# Nanobody edits at a helical surface of a DUF2383 protein

The target is a DUF2383 domain-containing protein from Microbulbifer, possibly represented here by a single domain. Its site consists mainly of helices, with adjoining loops, and mixes hydrophobic, polar and charged side chains.

Target sequence: MKTFKQAHEVLKAAQKFHLDMAGVYQQLLENAQDNRTQLLLKHLHEHELRMANNLKNYGAVAEQKVMQTWLQYTHEESAGELVQKLYLSDKPSIDEINKLGQEVDRYFSELYHAVYGSIESAEVKEVFENLKHIQDKERITLSMATNSLWDM

Starting binder, a 121-residue nanobody: QVQLVETGGGLVQPGGSLRLSCAASGFTISSHQMGWARQVPGKGLEWVSYIDIFGLKLYQDSVKGRFTISRDNAKSTVYLQMNSLKPEDTAVYYCATLEYDEETLKPIYSWGQGTQVTVSS

A model of the two together, with the target as the first chain:
Amino acid sequence: MKTFKQAHEVLKAAQKFHLDMAGVYQQLLENAQDNRTQLLLKHLHEHELRMANNLKNYGAVAEQKVMQTWLQYTHEESAGELVQKLYLSDKPSIDEINKLGQEVDRYFSELYHAVYGSIESAEVKEVFENLKHIQDKERITLSMATNSLWDM
Amino acid sequence: QVQLVETGGGLVQPGGSLRLSCAASGFTISSHQMGWARQVPGKGLEWVSYIDIFGLKLYQDSVKGRFTISRDNAKSTVYLQMNSLKPEDTAVYYCATLEYDEETLKPIYSWGQGTQVTVSS
């Protein structure tokens, strides 16, 4: 089903979801008992805050007519539906937490790709292309950090 | 603005049950992480349970299986059902919510006034 939203609405919703995930990782971190799980959750928490900051920065510098541009794209799944599908136990394993982080990042990469593919305006395209690039770079950075936890 | 009011505390015998309620106003509870913390006088504050906006529920190990957190969005109320209470559960229980400031990205915690739970024969 096609979605019809202004660019600022898409960015604001994405920022909110990243902040909500930061809260989830923070609460899991406070309950975690082993060092490797704690370090993974700290990396994930910081990652979500960086992504929220990137969205804030693009929102602050983008022209109002770019941010008020109407976008039309296909999106099959809400962020909430994704998280519920990945349901975690009260004591999630390090693998379950890592999978959650990867699936959240994949969700946003797919979202920005779908939005990008529906845009004709070069200025609006550039915003979502940059967001996708930043998201993909951060996924690589996170993967490298979590691999080094296993090499400790 | 943001207000959290706890009720349902009291004196109960070991093995008994209590249901704490947290009435929230000034915000939509379905868009916020909600939780319970407790403090024994002279000791630090510890998290007991939380429920996030997605419905994920977490419990401290010492209460798991005995306590249940739930949320009624229509009544703007969060509950903590406490069963099989032990003297070690004696504490002031606080309802809390967490959100992040969109500008500073710092966490913002809001707390209620607390309600006393005493488990004693």

Numbering is sequential along each chain and follows no antibody scheme. All structures and outcomes are computed, and none is measured. Each candidate is made from, and compared with, the working design, the best one so far. Edits always refer to the binder.

## CDR2 and the surface around target Gln27

The first candidate carries Tyr50Lys + Asp52Asn + Leu58Met, all in CDR2. The starting binder has no reliable placement, so the old residues have no assignable contacts. Computationally, the candidate binds more favorably, and it becomes the working design. Lys50 forms a salt bridge with target Glu30, Asn52 hydrogen-bonds to target Gln27, and Met58 rests against target Gln27, Asn31 and Asp90. Adding a positive charge and removing a negative one plausibly suits this partly acidic surface, although no edit is tested alone.

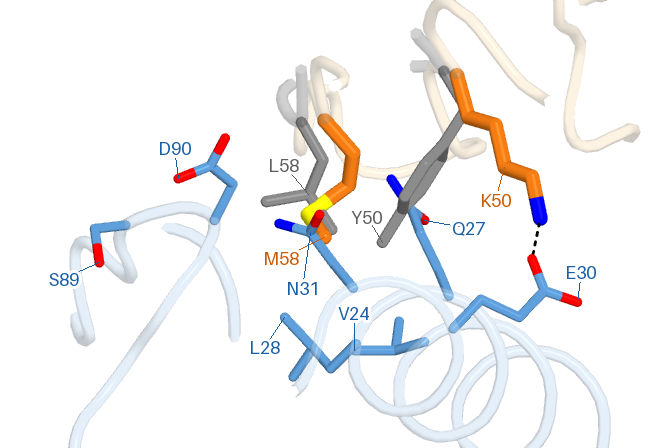
Leu58Met and Tyr50Lys near target Gln27, Glu30, Asn31 and Asp90, with old side chains gray, new ones orange and target residues blue. The close-ups each come from a single predicted structure, whose polar contacts are dashed; the text counts only contacts that most of the models share.

## CDR2 and the CDR3 face at target Leu19

Met58Phe + Leu105Ser changes that methionine and a CDR3 leucine lying against target Leu19, Ala52 and Asn53. The variant's predicted affinity is far lower. It has no dependable pose from which to read contacts. Serine may be too small and polar to replace leucine, or the rigid phenyl ring may fit poorly where methionine could flex.

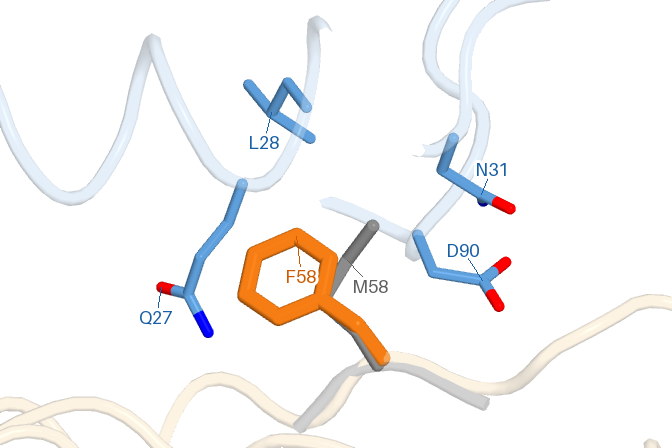
Met58Phe near target Gln27, Asn31 and Asp90.

In Leu56Met + Tyr100Thr, the old CDR2 leucine touches target Leu28 and Leu88, with a backbone hydrogen bond to target Gln27. The CDR3 tyrosine covers target Leu19, Ala22 and Leu49 and hydrogen-bonds to target His45. Modelled affinity falls sharply, and the binder's placement becomes uncertain. Threonine retains a hydroxyl but probably lacks the reach and surface to do either of tyrosine's jobs; the methionine may also contribute.

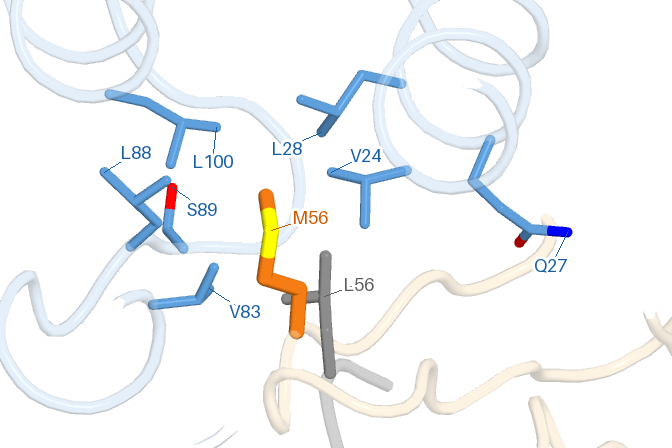
Leu56Met near target Gln27, Leu28 and Leu88.

Tyr59Phe + Leu105Gly alters a CDR2 tyrosine that grazes target Asn31 and Asp90, along with the leucine beside target Leu19 and Ala52. On this prediction, binding would be much weaker, and no reliable complex emerges. The first edit removes only a hydroxyl, whereas the second removes an entire hydrophobic side chain and loosens the backbone, making it the likelier cause.

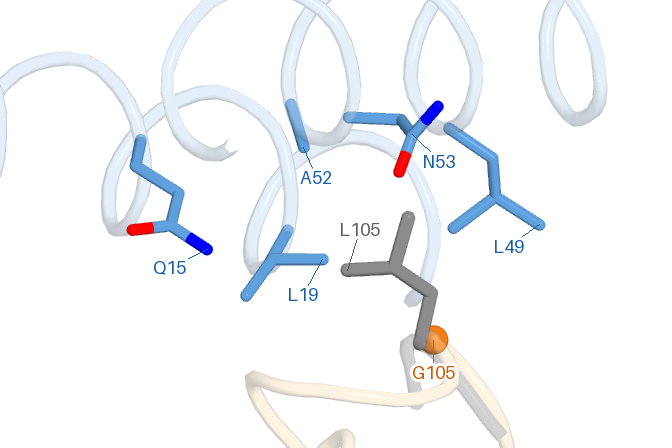
Leu105Gly near target Leu19, Ala52 and Asn53.

Tyr59Asn + Tyr100Thr + Glu103Thr replaces the lightly contacting Tyr59, the tyrosine bonded to target His45, and a CDR3 glutamate whose backbone bonds to target Lys56. In the computation, this binder fares far worse and finds no settled position. A backbone bond can in principle survive substitution, so suspicion falls again on the missing ring at binder position 100.

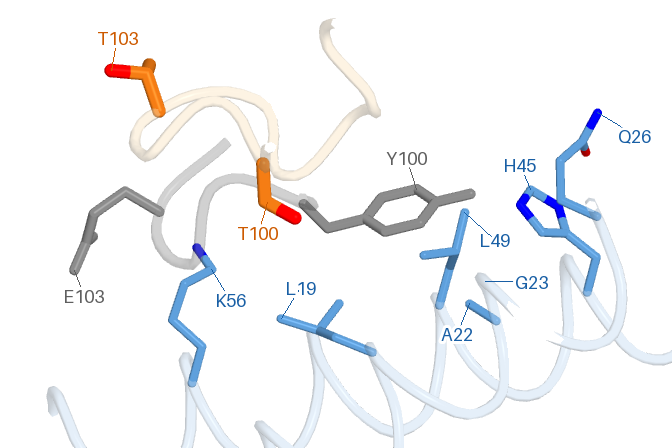
Tyr100Thr and Glu103Thr, overlaid on the earlier pose, near target Leu19, His45, Leu49 and Lys56.

Asn52Gly + Leu56Met + Tyr100Arg changes two residues hydrogen-bonded to target Gln27, plus the tyrosine over target Leu19 and Leu49. Expected affinity is much lower, with no trustworthy pose. Glycine cannot supply asparagine's amide, and arginine, although long enough, would bring charge to a largely hydrophobic patch. Either could account for the loss.

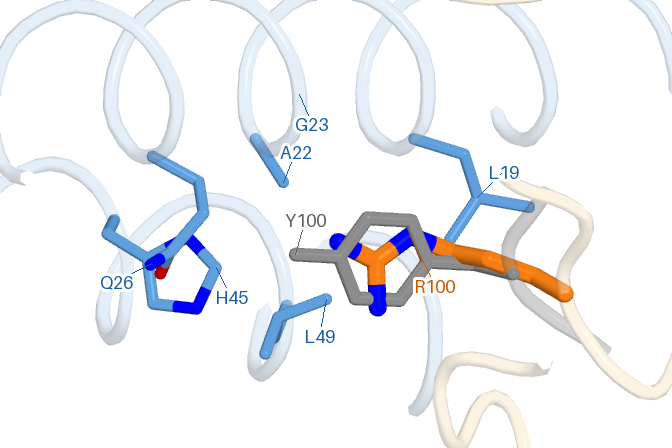
Tyr100Arg near target Leu19, Ala22, His45 and Leu49.

Ile53Tyr + Leu105Thr replaces a CDR2 isoleucine resting on target Asp20 and the leucine contacting target Leu19, Ala52 and Asn53. Predicted affinity decreases steeply, and the contacts cannot be resolved. Tyrosine may crowd its surroundings. Serine, glycine and threonine at binder position 105 all accompany large losses, suggesting a need for hydrophobic bulk, though each comes with another edit.

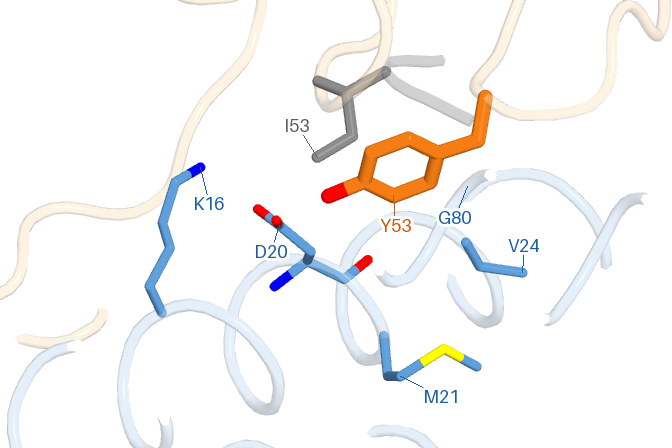
Ile53Tyr near target Asp20, Met21 and Val24.

Ile53Ala + Tyr100Phe + Glu102Lys involves the isoleucine at target Asp20, the tyrosine at target His45, and a CDR3 glutamate that forms a salt bridge with target Lys12 and a backbone bond to target Gln15. The model would have this candidate bind far more weakly, without a definite orientation. Alanine offers less packing, phenylalanine lacks the hydrogen-bonding hydroxyl, and lysine could repel target Lys12. Their effects cannot be separated.

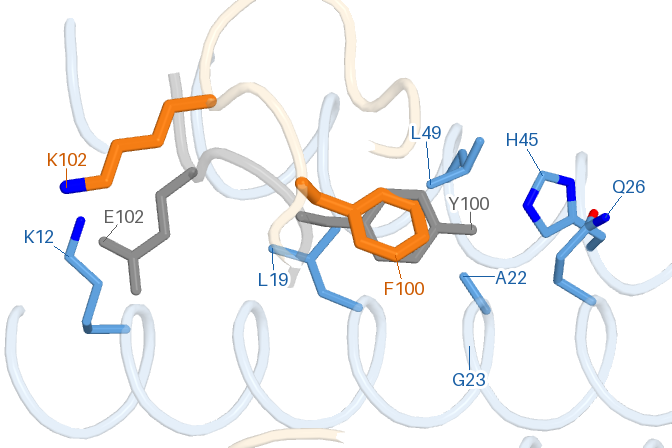
Tyr100Phe and Glu102Lys, overlaid on the earlier pose, near target Lys12, Leu19 and His45.

## CDR1, CDR2 and the surface around target Asp20

Leu56Gly + Glu99Arg replaces the leucine at target Gln27, Leu28 and Leu88, and a CDR3 glutamate with no persistent target contact. Computationally, the candidate binds far more favorably, and both edits enter the working design. Gly56 only brushes target Asp90, and Arg99 has no steady partner, but the binder repositions. In CDR1, Ser31 now touches target Asp20 and hydrogen-bonds to the backbone of target Gly80, while His32 bonds to target Asp20. Binder Ile53 and Phe54 leave that aspartate, and Phe54 also leaves target Phe17. Glycine may allow CDR2 to settle differently, or the charge reversal may act indirectly.

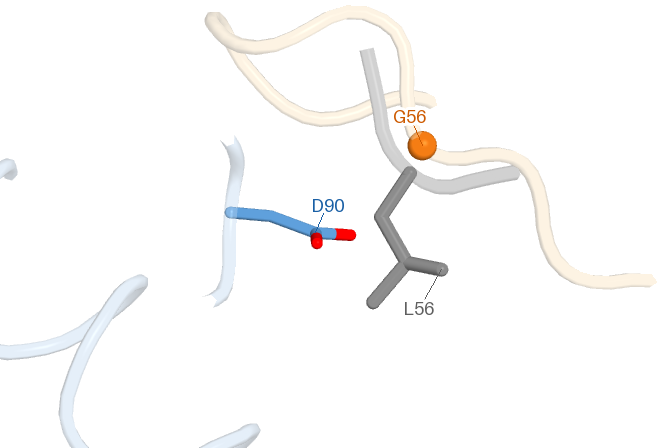
Leu56Gly near target Asp90, with the old binder overlaid on the new pose.

Ser30Asn + Ser31Trp + Glu102Phe changes a serine skimming target Ser78, Gly80 and Gln84, its neighbor at target Asp20 and Gly80, and the glutamate paired with target Lys12. The variant's affinity is predicted to be lower. Asn30 makes no lasting contact, and Trp31 lies against target Gly80 and Gln84. Phe102 keeps the backbone bond to target Gln15 and meets target Lys16 and Leu19. The added packing apparently fails to compensate for losing the salt bridge and the hydrogen bonds of binder Ser31 and His32.

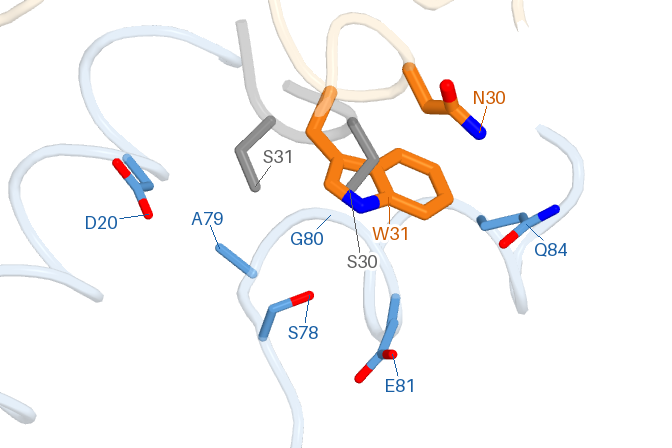
Ser31Trp and Ser30Asn near target Asp20, Gly80 and Gln84.

Ile53Val + Lys57Thr shortens an isoleucine that now contacts target Val24, Gln27 and Val83, and replaces a CDR2 lysine with no regular partner. Modelled affinity is roughly maintained, and the working design is unchanged. Val53 retains the packing and backbone bond at target Gln27 but loses both target valines, while Thr57 remains unengaged. A new hydrogen bond from binder Asn52 to target Asp90 may offset the reduced packing.

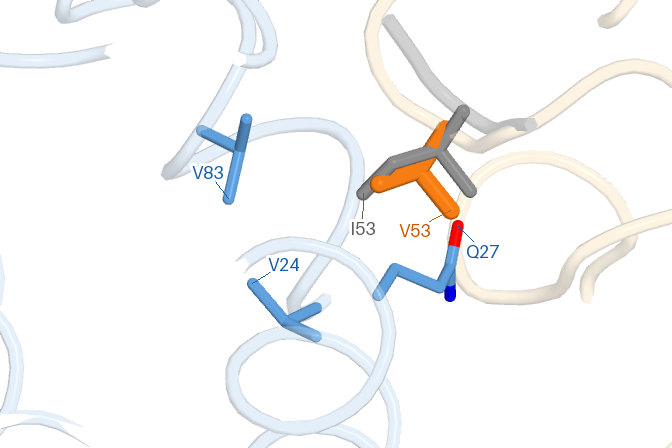
Ile53Val near target Val24, Gln27 and Val83.

Ile29Val + Ile53Val + Leu98Met shortens the same isoleucine and changes a CDR1 and a CDR3 residue, neither steadily touching the target. On this prediction, binding would be stronger, and all three edits are carried forward. Val29 and Met98 also lack stable contacts, yet the pose moves. Val53 rests on target Asp20, Asn52 gains packing on target Val24 and a hydrogen bond to target Gln27, and Phe54 regains target Phe17. The contacts of binder Ser31 and His32 with target Asp20 and Gly80 disappear. Since Ile53Val brings no clear gain alongside Lys57Thr, the other two edits may help by reshaping the loops.

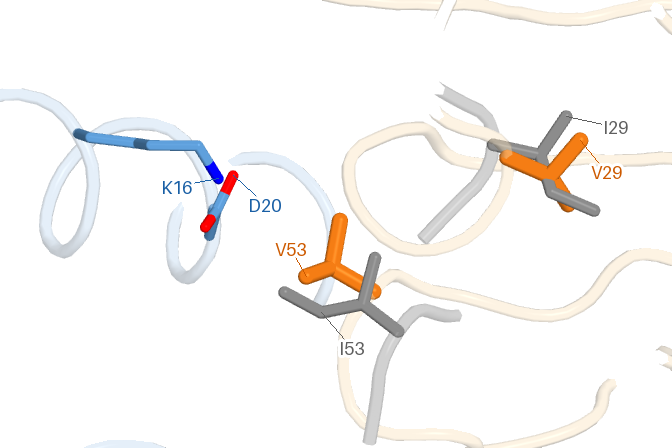
Ile53Val and Ile29Val near target Lys16 and Asp20, with the old binder overlaid on the new pose.

Gln33Ser + Tyr59Asp alters a CDR1 glutamine marginally touching target Gly23 and Gln27, and a tyrosine whose backbone now bonds to target Asp90. In the computation, the candidate binds less favorably. Ser33 contacts target Gln27, but Asp59 disengages, perhaps repelled by target Asp90. The binder shifts, restoring the interactions of its Ser31 and His32 while its Asn52 loses target Val24 and Gln27, an apparently poor exchange.

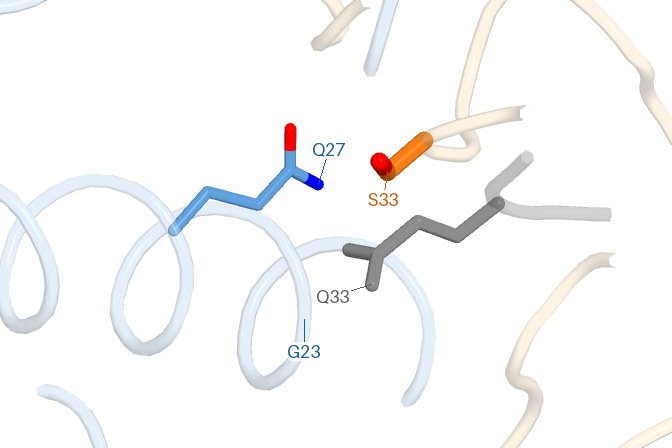
Gln33Ser near target Gly23 and Gln27.

## The aromatic contacts of CDR2 and CDR3

Ser31Asn + Asn52Pro + Tyr100Glu replaces a serine just reaching target Lys16, the asparagine at target Val24 and Gln27, and the tyrosine at target Leu19 and His45. Predicted affinity is far lower, and no convincing pose remains. Proline cannot donate hydrogen bonds and may distort CDR2, while glutamate would put a charge against hydrophobic side chains.

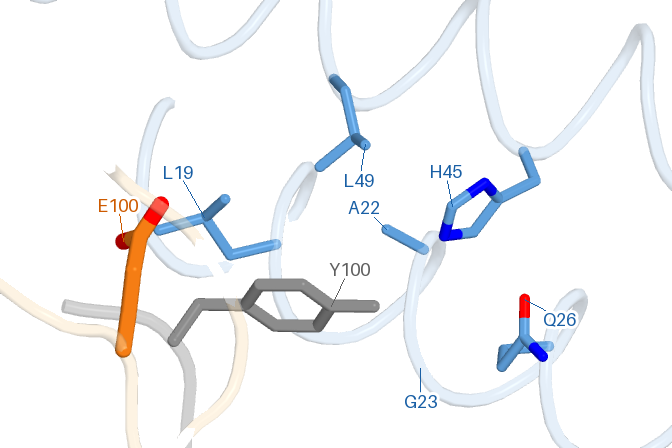
Tyr100Glu, overlaid on the earlier pose, near target Leu19, Ala22, His45 and Leu49.

Phe54Glu + Gly56Met + Glu103Leu replaces a CDR2 phenylalanine nestled among target Phe17, Asp20, Met21, Val24, Gly80 and Val83, with a backbone bond to target Gln84. The old glycine grazes target Gln27 and Tyr87, and the glutamate's backbone bonds to target Lys56. Computed affinity drops greatly, leaving the placement unresolved. Burying a carboxylate in a mostly hydrophobic pocket beside an aspartate is a likely penalty, and methionine may add crowding.

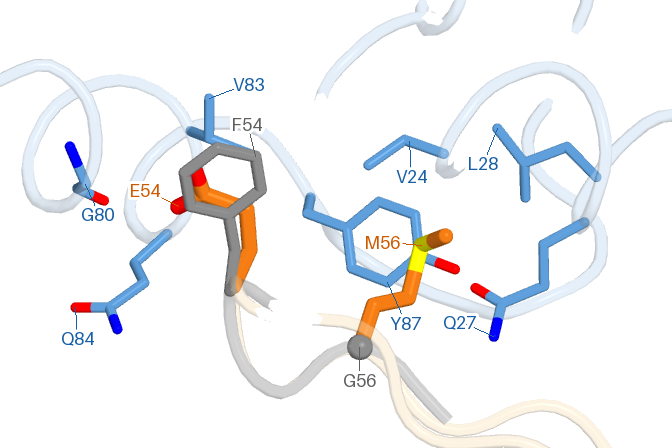
Phe54Glu and Gly56Met, overlaid on the earlier pose, near target Val24, Gln27, Val83 and Tyr87.

Asn52Ser + Phe54Ile changes the asparagine bonded to target Gln27 and the phenylalanine in that pocket. On this prediction, binding would be weaker. Ser52 scarcely reaches target Gln27, and Ile54 moves out to target Leu88, Asp90 and Pro92. In the shifted pose, binder Thr28 bonds to target Lys16 and binder Ser31 returns to target Asp20 and Gly80. However, the salt bridge to target Glu30 is lost, as is packing by binder Val53 on target Asp20 and binder Met58 on target Gln27. The smaller side chains may be unable to hold CDR2 in place.

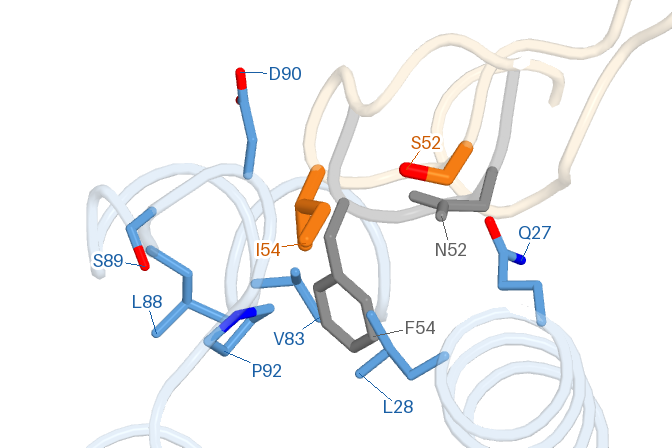
Phe54Ile and Asn52Ser near target Gln27, Leu88, Asp90 and Pro92, with the old binder overlaid on the new pose.

## The whole interface

The best design carries Ile29Val + Tyr50Lys + Asp52Asn + Ile53Val + Leu56Gly + Leu58Met + Leu98Met + Glu99Arg. It is predicted to bind far better than the starting binder, with moderate confidence in its interface.

Final sequence: QVQLVETGGGLVQPGGSLRLSCAASGFTVSSHQMGWARQVPGKGLEWVSKINVFGGKMYQDSVKGRFTISRDNAKSTVYLQMNSLKPEDTAVYYCATMRYDEETLKPIYSWGQGTQVTVSS

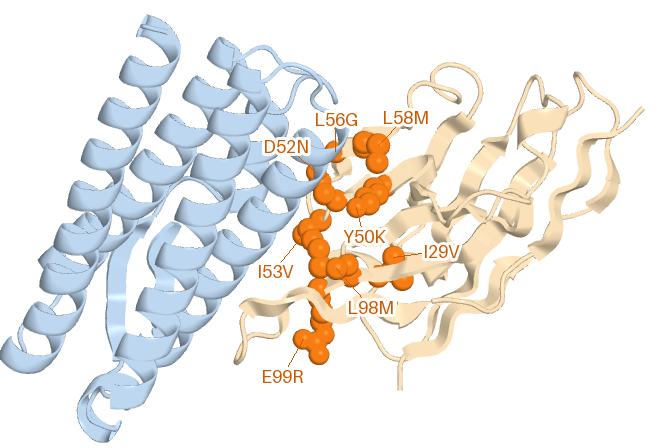
The final complex, with the target pale blue, the binder pale orange and side chains differing from the start as orange spheres.

The predictions favor two aromatic anchors on the binder: Phe54 in the pocket around target Phe17, Met21, Val24 and Val83, and Tyr100 across target Leu19, Ala22 and Leu49, hydrogen-bonded to target His45. They also favor a leucine-sized hydrophobe at binder position 105, against target Ala52 and Asn53.

In CDR2, the preferred combination is a positive Lys50 for target Glu30, an amide at 52 for target Gln27, a compact branched residue at 53, glycine at 56 and flexible methionine at 58. Backbone bonds from binder Tyr59, Glu102 and Glu103 reach target Asp90, Gln15 and Lys56, respectively. Framework Asp61 pairs with target Lys91 and Gln33, and framework Lys64 with target Asp90, though neither framework position is varied.

Because edits come in groups, individual preferences remain inferences. The predictions disfavor shrinking or charging the aromatic anchors, small or polar residues at binder position 105, losing the amide at 52, and placing like charges near target Lys12, Asp20 or Asp90.